The binder covered a surface of rice (Oryza sativa subsp. japonica) expansin-like B1 where β-strands presented tyrosine, valine, alanine and glutamate side chains between largely polar loops. A minibinder of 79 residues, it met this surface mainly through its second and third helices.

Target sequence: DANFTVSRAAYYPNSDIKGTENGACEYGAFGATLNNGDVSASASLYRDGVGCGACYQVRCTNPYYCSPNGVTIVITDSGASDGTDFILSQHAFTRMAQSTDAGTALLTLGVVGIEYRRVSCTYPNKNIVFKITESSNFPNYLEFEIWYQQGNQDIIAVQLCETVNLTCQLLSRTHGAVWAAVSPPSGPLSIRMLFSSGAPRGGDTWLVPTNIVPQNWTAGATYDSGVQVQLQ

Starting binder sequence: VDLDEAKYLKSHDIKYKFRVLKAFLNKLRRGEFSLENFEIVFNIFKKQILELIKSASEEDRKLAEALIKEYERIIKEFQ

Predicted complex (target, then binder):
Amino acid sequence: DANFTVSRAAYYPNSDIKGTENGACEYGAFGATLNNGDVSASASLYRDGVGCGACYQVRCTNPYYCSPNGVTIVITDSGASDGTDFILSQHAFTRMAQSTDAGTALLTLGVVGIEYRRVSCTYPNKNIVFKITESSNFPNYLEFEIWYQQGNQDIIAVQLCETVNLTCQLLSRTHGAVWAAVSPPSGPLSIRMLFSSGAPRGGDTWLVPTNIVPQNWTAGATYDSGVQVQLQ
Amino acid sequence: VDLDEAKYLKSHDIKYKFRVLKAFLNKLRRGEFSLENFEIVFNIFKKQILELIKSASEEDRKLAEALIKEYERIIKEFQ
């Protein structure tokens, strides 16, 4: 059942119509262009980083300019402007409109009324990817993000396992979309992800990669997990 | 210097590293992270920051150095 929440949306002023590279989720440049550029900040939906990577359908309510389909955005940043729940990329903001001309007109309004609901992210033909950040320092500091998570469930825990001896440790989020391990085990690694069911008695689900992160991982590299969240 | 002054750094890379350090410091203060592990992260980030300030503005260099000194002072308090 899809109930919409009533709110308002503004947009980033960037002339390149993209999101920000400096978003609170710490996605960097990836966050500016993720989801074909349909990205957003939200203070209320950021939830101390838990909301990073969550998708929402956002539709404006102006009967003259707005399309009933709206746009699907990914949360990449935290922030608010004058009673808004969203600060959209200009790309996303204009895509709420029923036409290109209406999109231009929407921009002149600045802040518009909207409705929104949580929806599944979709990344067709993409697996979840682990981005080892540039701040990592092999072998004693492993810092990473989890990119391209499909679905509408939050990642609530991450487990780092050494795959030869099956030694595991539970990680907590540092901030934003960032996870870190100090003095991680030597050896090939498996990054396991726990997804919330959203129900008090629902079974939270572990997703275990089919691919390893190599023993000699590199700061700045990406590693394809071999797995993806199944929709539905 | 107040650690929250990191927000005035112009370099995104340097500012990011201080945000990470602040997050770990908060964990240390809550008893959720050991001093030994905090020192590992701090020393790694200190080296990275010192390299980055070589090409940074004078304003960023001075602020980053002051922030590093403040973290060093805080570490001594835990010892």
């Amino acid at each position: 059942d899809a109930n919409f929440t009533v709110s308002r949306a503004a947009y980033y002023p960037n002339s390149d119509i993209k999101g920000t590279e400096n978003g609170a989720c710490e996605y960097g440049a990836f966050g500016a262009t993720l989801n074909n550029g349909d990205v957003s900040a939200s203070a209320s939906l950021y939830r101390d980083g838990v909301g990073c990577g969550a998708c929402y359908q956002v539709r404006c309510t102006n009967p003259y300019y707005c399309s009933p389909n709206g746009v699907t955005i990914v949360i990449t940043d935290s922030g608010a402007s004058d009673g808004t729940d969203f600060i959209l990329s200009q790309h996303a903001f204009t895509r709420m409109a029923q036409s290109t001309d209406a999109g231009t007109a929407l921009l002149t309004l600045g802040v518009v009324g909207i409705e929104y609901r949580r929806v599944s992210c979709t990344y067709p033909n993409k697996n979840i990817v682990f981005k080892i950040t540039e701040s990592s320092n092999f072998p004693n500091y492993l810092e990473f993000e989890i990119w391209y998570q499909q679905g509408n469930q939050d990642i609530i825990a991450v487990q780092l396992c050494e795959t030869v001896n099956l030694t595991c440790q539970l990680l907590s989020r540092t901030h934003g979309a960032v996870w870190a391990a100090v003095s991680p085990p030597s050896g090939p690694l498996s990054i396991r992800m726990l997804f919330s069911s959203g129900a008090p008695r629902g079974g939270d689900t572990w997703l275990v990669p089919t691919n390893i992160v190599p023993q000699n991982w590199t700061a700045g590299a990406t590693y394809d997990s071999g797995v993806q969240v199944q929709l539905q | 210097v107040d650690l929250d002054e990191a927000k005035y750094l112009k370099s995104h890379d340097i500012k990011y590293k201080f945000r990470v350090l602040k997050a770990f410091l908060n964990k240390l203060r809550r008893g959720e992270f050991s001093l030994e592990n905090f020192e590992i992260v701090f020393n790694i980030f200190k080296k990275q920051i010192l390299e980055l300030i070589k090409s940074a503005s004078e304003e960023d260099r001075k602020l980053a150095e002051a922030l590093i000194k403040e973290y060093e002072r805080i570490i001594k308090e835990f010892q």

All structures and outcomes here were computed rather than measured in an assay. Each round modified the baseline, the best design so far, and its substitutions were carried forward only if they improved on it.

## Round 1: Tyr16→Lys/Ala23→Val

Predicted binding strength for Tyr16→Lys/Ala23→Val was lower than for the baseline. On helix 2, Tyr16 had lain against target Glu26, Glu143 and His175, hydrogen-bonding to Glu143. Lysine kept only Glu26, forming a salt bridge, while Val23 touched target Thr174 as alanine had. Reduced coverage at position 16 may have been responsible, but neither substitution was tested alone.

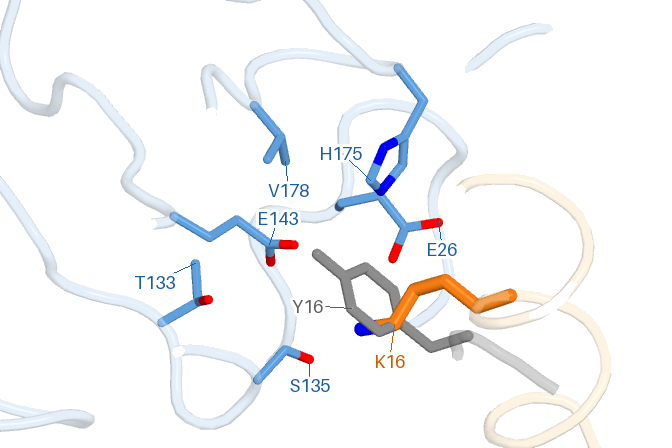
Tyr16→Lys near target Glu26, Glu143 and His175, with the old side chain gray, the new one orange and target residues blue. Throughout, dashed lines are the polar contacts of just the one model drawn; the discussion ignores those that don't recur across predictions.

## Round 2: Ser11→Asn

The computed effect of Ser11→Asn on binding was neutral. Neither side chain made steady contact with the target from this binder loop, which probably explained the indifference. Serine stayed.

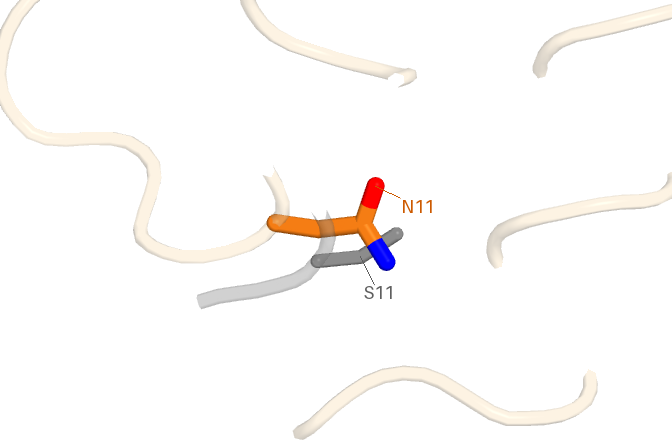
Ser11→Asn, with no target residue close enough to draw.

## Round 3: Val41→Leu

Following Val41→Leu, the target was predicted to be bound about as well as by the baseline. Both side chains reached from helix 3 to target Tyr141. The extra carbon apparently fitted without adding anything useful, and valine was retained.

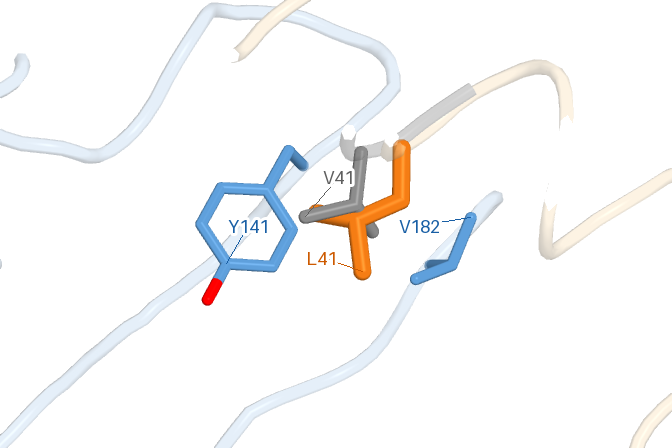
Val41→Leu beside target Tyr141 and Val182.

## Round 4: Gln48→Leu

With Gln48→Leu, the binder ranked far below the baseline in predicted binding. This helix 3 glutamine had rested against target Ser135 and hydrogen-bonded to its backbone. Leucine, whose side chain cannot form such a bond, only grazed the serine, and binder Lys17 also lost its bond to Ser135. This target loop seemed to need a polar partner.

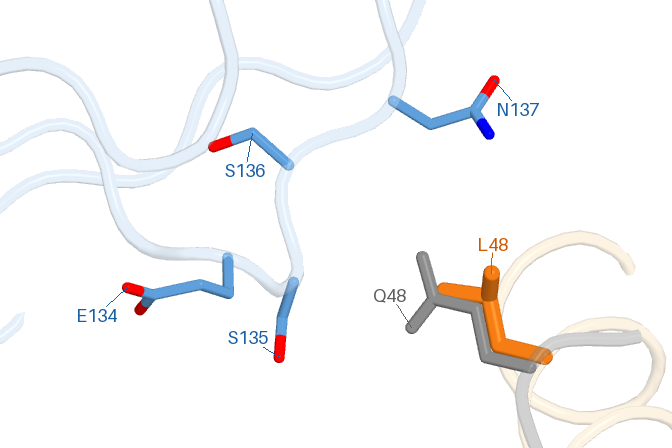
Gln48→Leu beside the target loop from Glu134 to Asn137.

## Round 5: Asn37→Gln

Modelled binding strength for Asn37→Gln was higher than for the baseline. Both amides leaned from helix 3 onto target Val182, which binder Phe24 now touched too. Glutamine's extra methylene may have improved the fit, although the contacts left this unsettled, since similar shifts had accompanied the neutral Val41→Leu. Gln37 was carried forward.

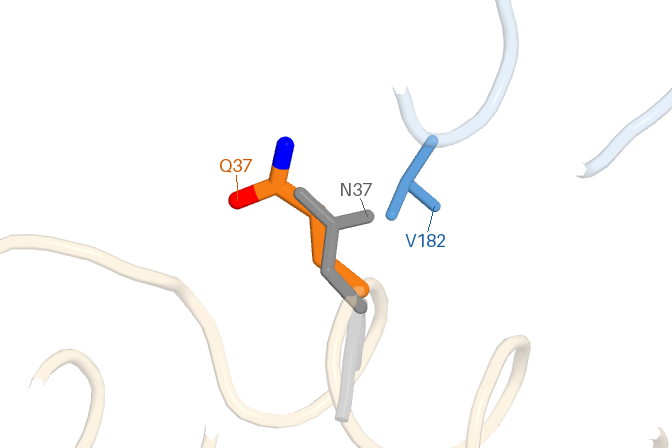
Asn37→Gln beside target Val182.

## Round 6: Lys17→His/Val41→Phe

The predicted effect of Lys17→His/Val41→Phe on binding was strongly detrimental. On helix 2, histidine lost lysine's hydrogen bond to target Ser135. Phe41 touched target Tyr141 and now Val182, while binder Phe24 lost contact with the former and Gln37 with the latter. Either the missing bond or crowding by the new ring could have caused the decline.

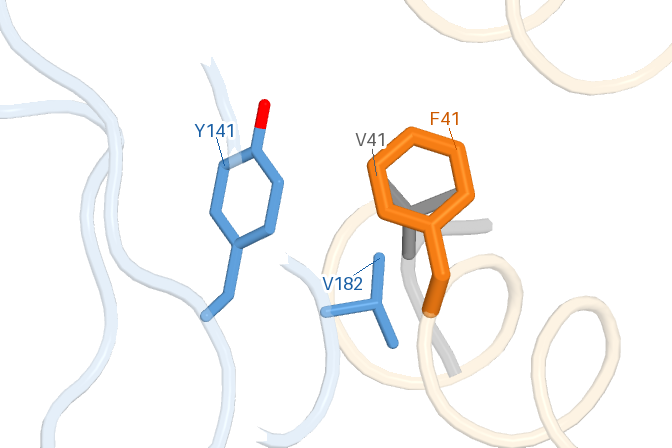
Val41→Phe beside target Tyr141 and Val182.

## Round 7: Tyr16→Arg

After Tyr16→Arg, the target was expected to be held about as well as by the baseline. Arginine gave up tyrosine's packing against target Glu143 and His175 but formed salt bridges with Glu26, Glu143 and Glu145. Charge pairing in this acidic patch apparently compensated for the ring without surpassing it, so tyrosine stayed.

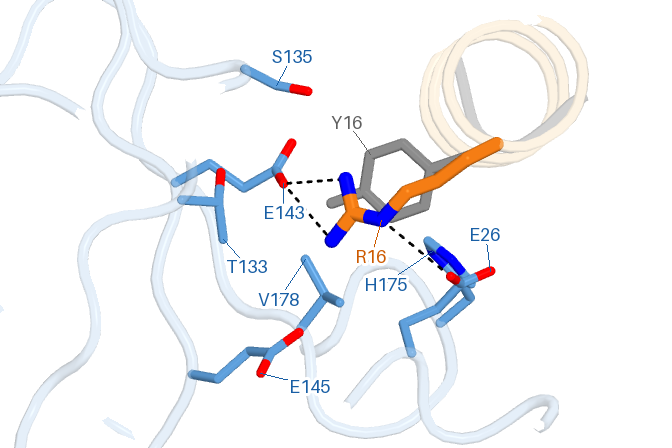
Tyr16→Arg among target Glu26, Glu143, Glu145 and His175.

## Round 8: Ile40→Val

With Ile40→Val, the design fell below the baseline in computed binding. The shorter helix 3 side chain still touched target Val182, but elsewhere binder His12 lost target Asn22 and Glu26, and binder Phe24 lost target Thr174. Isoleucine's extra carbon may have helped seat the helices.

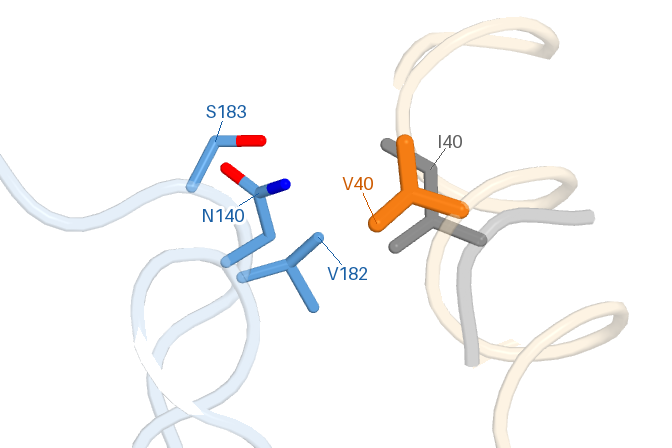
Ile40→Val near target Asn140, Val182 and Ser183.

## Round 9: Val20→Trp

Predicted binding strength for Val20→Trp was far lower than for the baseline. On helix 2, valine had only brushed target Tyr141, Glu143 and His175. Tryptophan pressed against target Glu143, Thr174, His175, Val178 and Ala180, while binder Phe24 lost its contacts with Thr174 and Ala180. The bulky indole probably gained its contacts by displacing better ones.

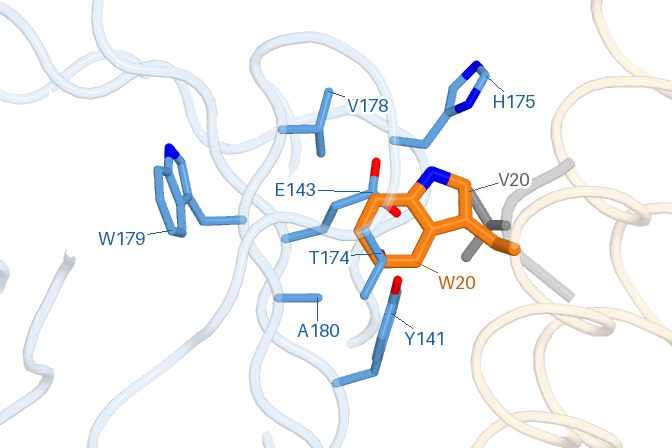
Val20→Trp among target Glu143, Thr174, His175, Val178 and Ala180.

## Round 10: Gln37→Asp

The modelled effect of Gln37→Asp on binding was detrimental. Aspartate still met target Val182, but binder Tyr16 lost its packing against target Glu143 and His175. A short, charged side chain presumably suited the nonpolar valine less well than the longer, neutral glutamine, which was kept.

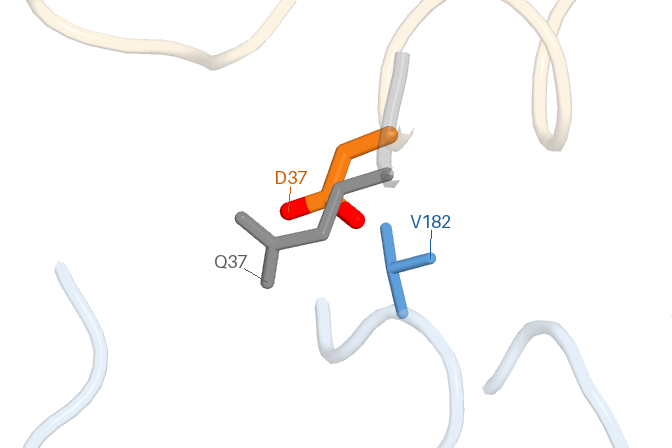
Gln37→Asp beside target Val182.

## Round 11: Tyr16→Trp

Following Tyr16→Trp, the target was predicted to be bound far worse than by the baseline. Tryptophan preserved tyrosine's contacts, including the hydrogen bond to target Glu143, and added Val178. Across the interface, however, binder Gln37 lost target Val182 and binder Phe45 lost target Ser135. Accommodating the larger ring may have shifted the binder.

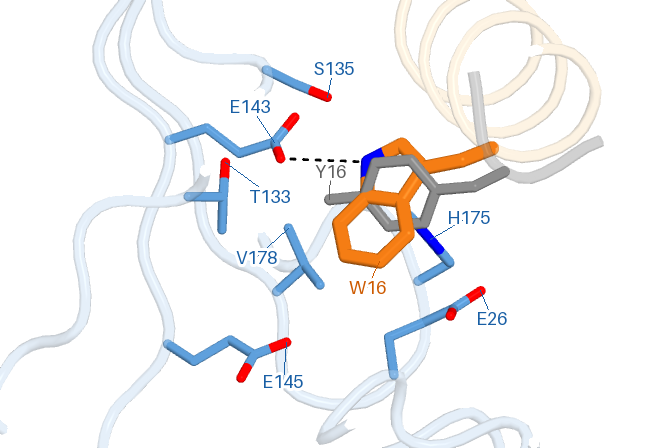
Tyr16→Trp among target Glu26, Glu143, His175 and Val178.

## Round 12: Val20→Lys

With Val20→Lys, the binder ranked far below the baseline in modelled affinity. In place of valine's light contacts, lysine formed a hydrogen bond to target Ser135 and a salt bridge with Glu143, while binder Tyr16 lost its hold on that glutamate. As with tryptophan, a larger side chain here seemed to compete with its neighbours, and burying a charge may have added to the cost.

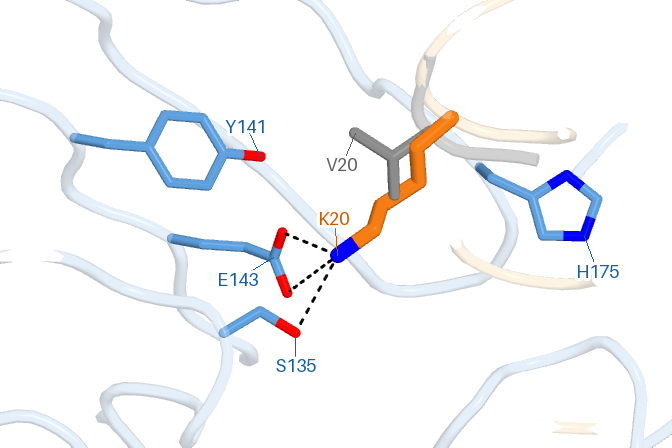
Val20→Lys near target Ser135, Tyr141, Glu143 and His175.

## Round 13: Ile40→Gln/Val41→Phe

Computed binding strength for Ile40→Gln/Val41→Phe was far lower than for the baseline. The original residues had covered target Val182 and Tyr141, but the variant could not be placed reliably on the target, leaving no contacts to interpret. Phe41 had now appeared in two large declines, though never alone.

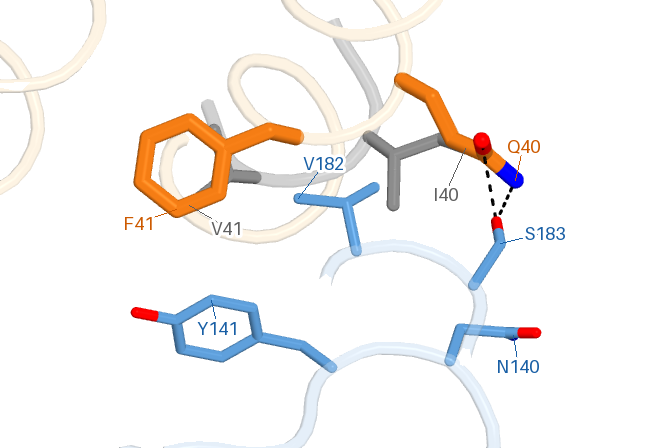
Ile40→Gln/Val41→Phe with target Asn140, Tyr141, Val182 and Ser183.

## Round 14: Tyr16→Phe/Phe33→Leu

The predicted effect of Tyr16→Phe/Phe33→Leu on binding was neutral. Phe16 lost the hydrogen bond to target Glu143 and the contact with His175, but lay against Glu26, Glu143 and Val178. In a binder loop, Leu33 scarcely reached target Val182, where phenylalanine had rested. Neither the hydroxyl nor the loop's ring appeared essential, but the pair was not adopted.

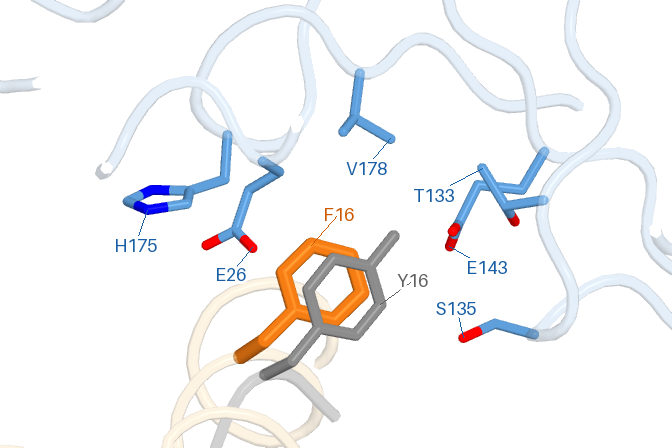
Tyr16→Phe near target Glu26, Glu143 and Val178.

## Round 15: Tyr16→His/Ile68→Leu

After Tyr16→His/Ile68→Leu, the target was expected to be bound slightly better than by the baseline. Where tyrosine had hydrogen-bonded only to target Glu143, histidine also bonded to Glu26 and His175, and it touched Val178. Position 68, on helix 4, made no steady target contact before or after. Histidine was thus the likelier contributor, although its effect was not isolated. Both substitutions were carried forward.

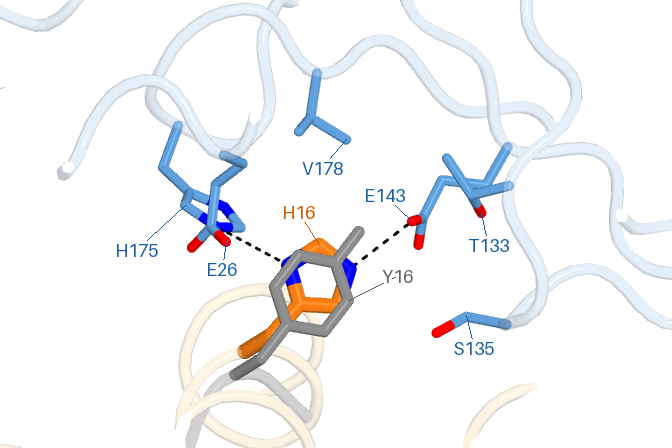
Tyr16→His among target Glu26, Glu143, His175 and Val178.

## Round 16: Ala23→His

With Ala23→His, the binder ranked above the baseline in predicted binding. Histidine kept alanine's contact with target Thr174 and added a hydrogen bond to Ser172. Reaching more of this target loop probably supplied the gain, and His23 entered the baseline.

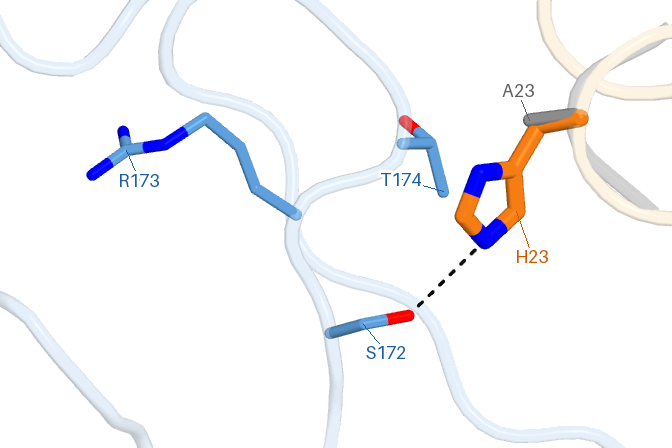
Ala23→His beside target Ser172, Arg173 and Thr174.

## Round 17: His16→Phe

Modelled binding strength for His16→Phe was about level with the baseline. Phenylalanine lost histidine's hydrogen bonds to target Glu26, Glu143 and His175, yet lay against those residues and Val178. A well-fitted ring apparently served about as well as the polar network. Histidine was retained.

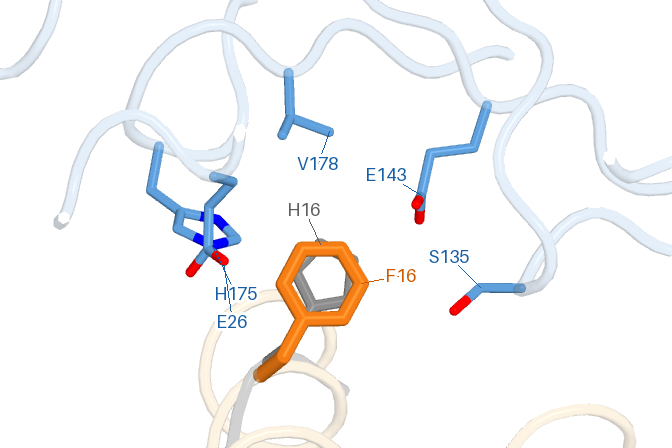
His16→Phe among target Glu26, Glu143, His175 and Val178.

## Round 18: His16→Arg/His23→Phe

The computed effect of His16→Arg/His23→Phe on binding was neutral. Arg16 replaced histidine's hydrogen bonds with salt bridges to target Glu26 and Glu143. Phe23 lost the bond to target Ser172 but spread across Ser172, Arg173 and Thr174. Each exchange may have been roughly even, though opposing effects could have cancelled. Neither was kept.

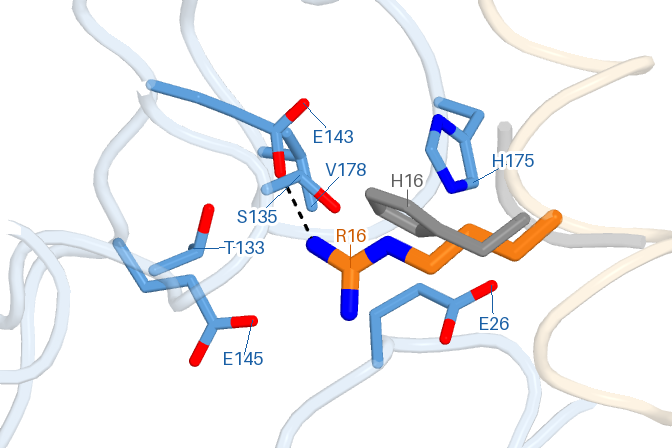
His16→Arg near target Glu26, Glu143 and Glu145.

## The resulting interface

The best design was that of round 16. It carried Tyr16→His/Ala23→His/Asn37→Gln/Ile68→Leu and ranked far above the start in predicted binding, with a confidently modelled interface.

Final binder sequence: VDLDEAKYLKSHDIKHKFRVLKHFLNKLRRGEFSLEQFEIVFNIFKKQILELIKSASEEDRKLAEALLKEYERIIKEFQ

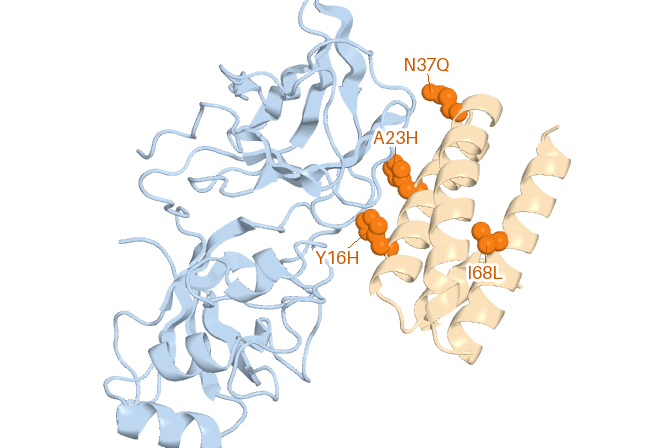
The final complex, with the target pale blue, the binder pale orange and side chains that differ from the start as orange spheres.

On binder helix 2, the predictions favored a single ring or arginine at position 16, facing target Glu26 and Glu143, with at most a slight edge for histidine. Position 20 did best with compact valine. Position 23 benefited from histidine reaching toward target Ser172, and phenylalanine was tolerated there alongside Arg16.

On helix 3, they favored glutamine at 37 and isoleucine at 40 against target Val182, valine or leucine at 41 against target Tyr141, and a hydrogen-bonding glutamine at 48 for the backbone of target Ser135. Binder His12, Lys17, Arg19, Phe24, Phe33, Ile44 and Phe45 completed the interface, although none was varied alone.

The predictions argued against tryptophan at 16, tryptophan or lysine at 20, aspartate at 37, valine at 40, leucine at 48 and, less certainly, phenylalanine at 41. On this surface, a larger side chain could gain contacts of its own and still lower predicted binding, apparently by disturbing the rest of the interface.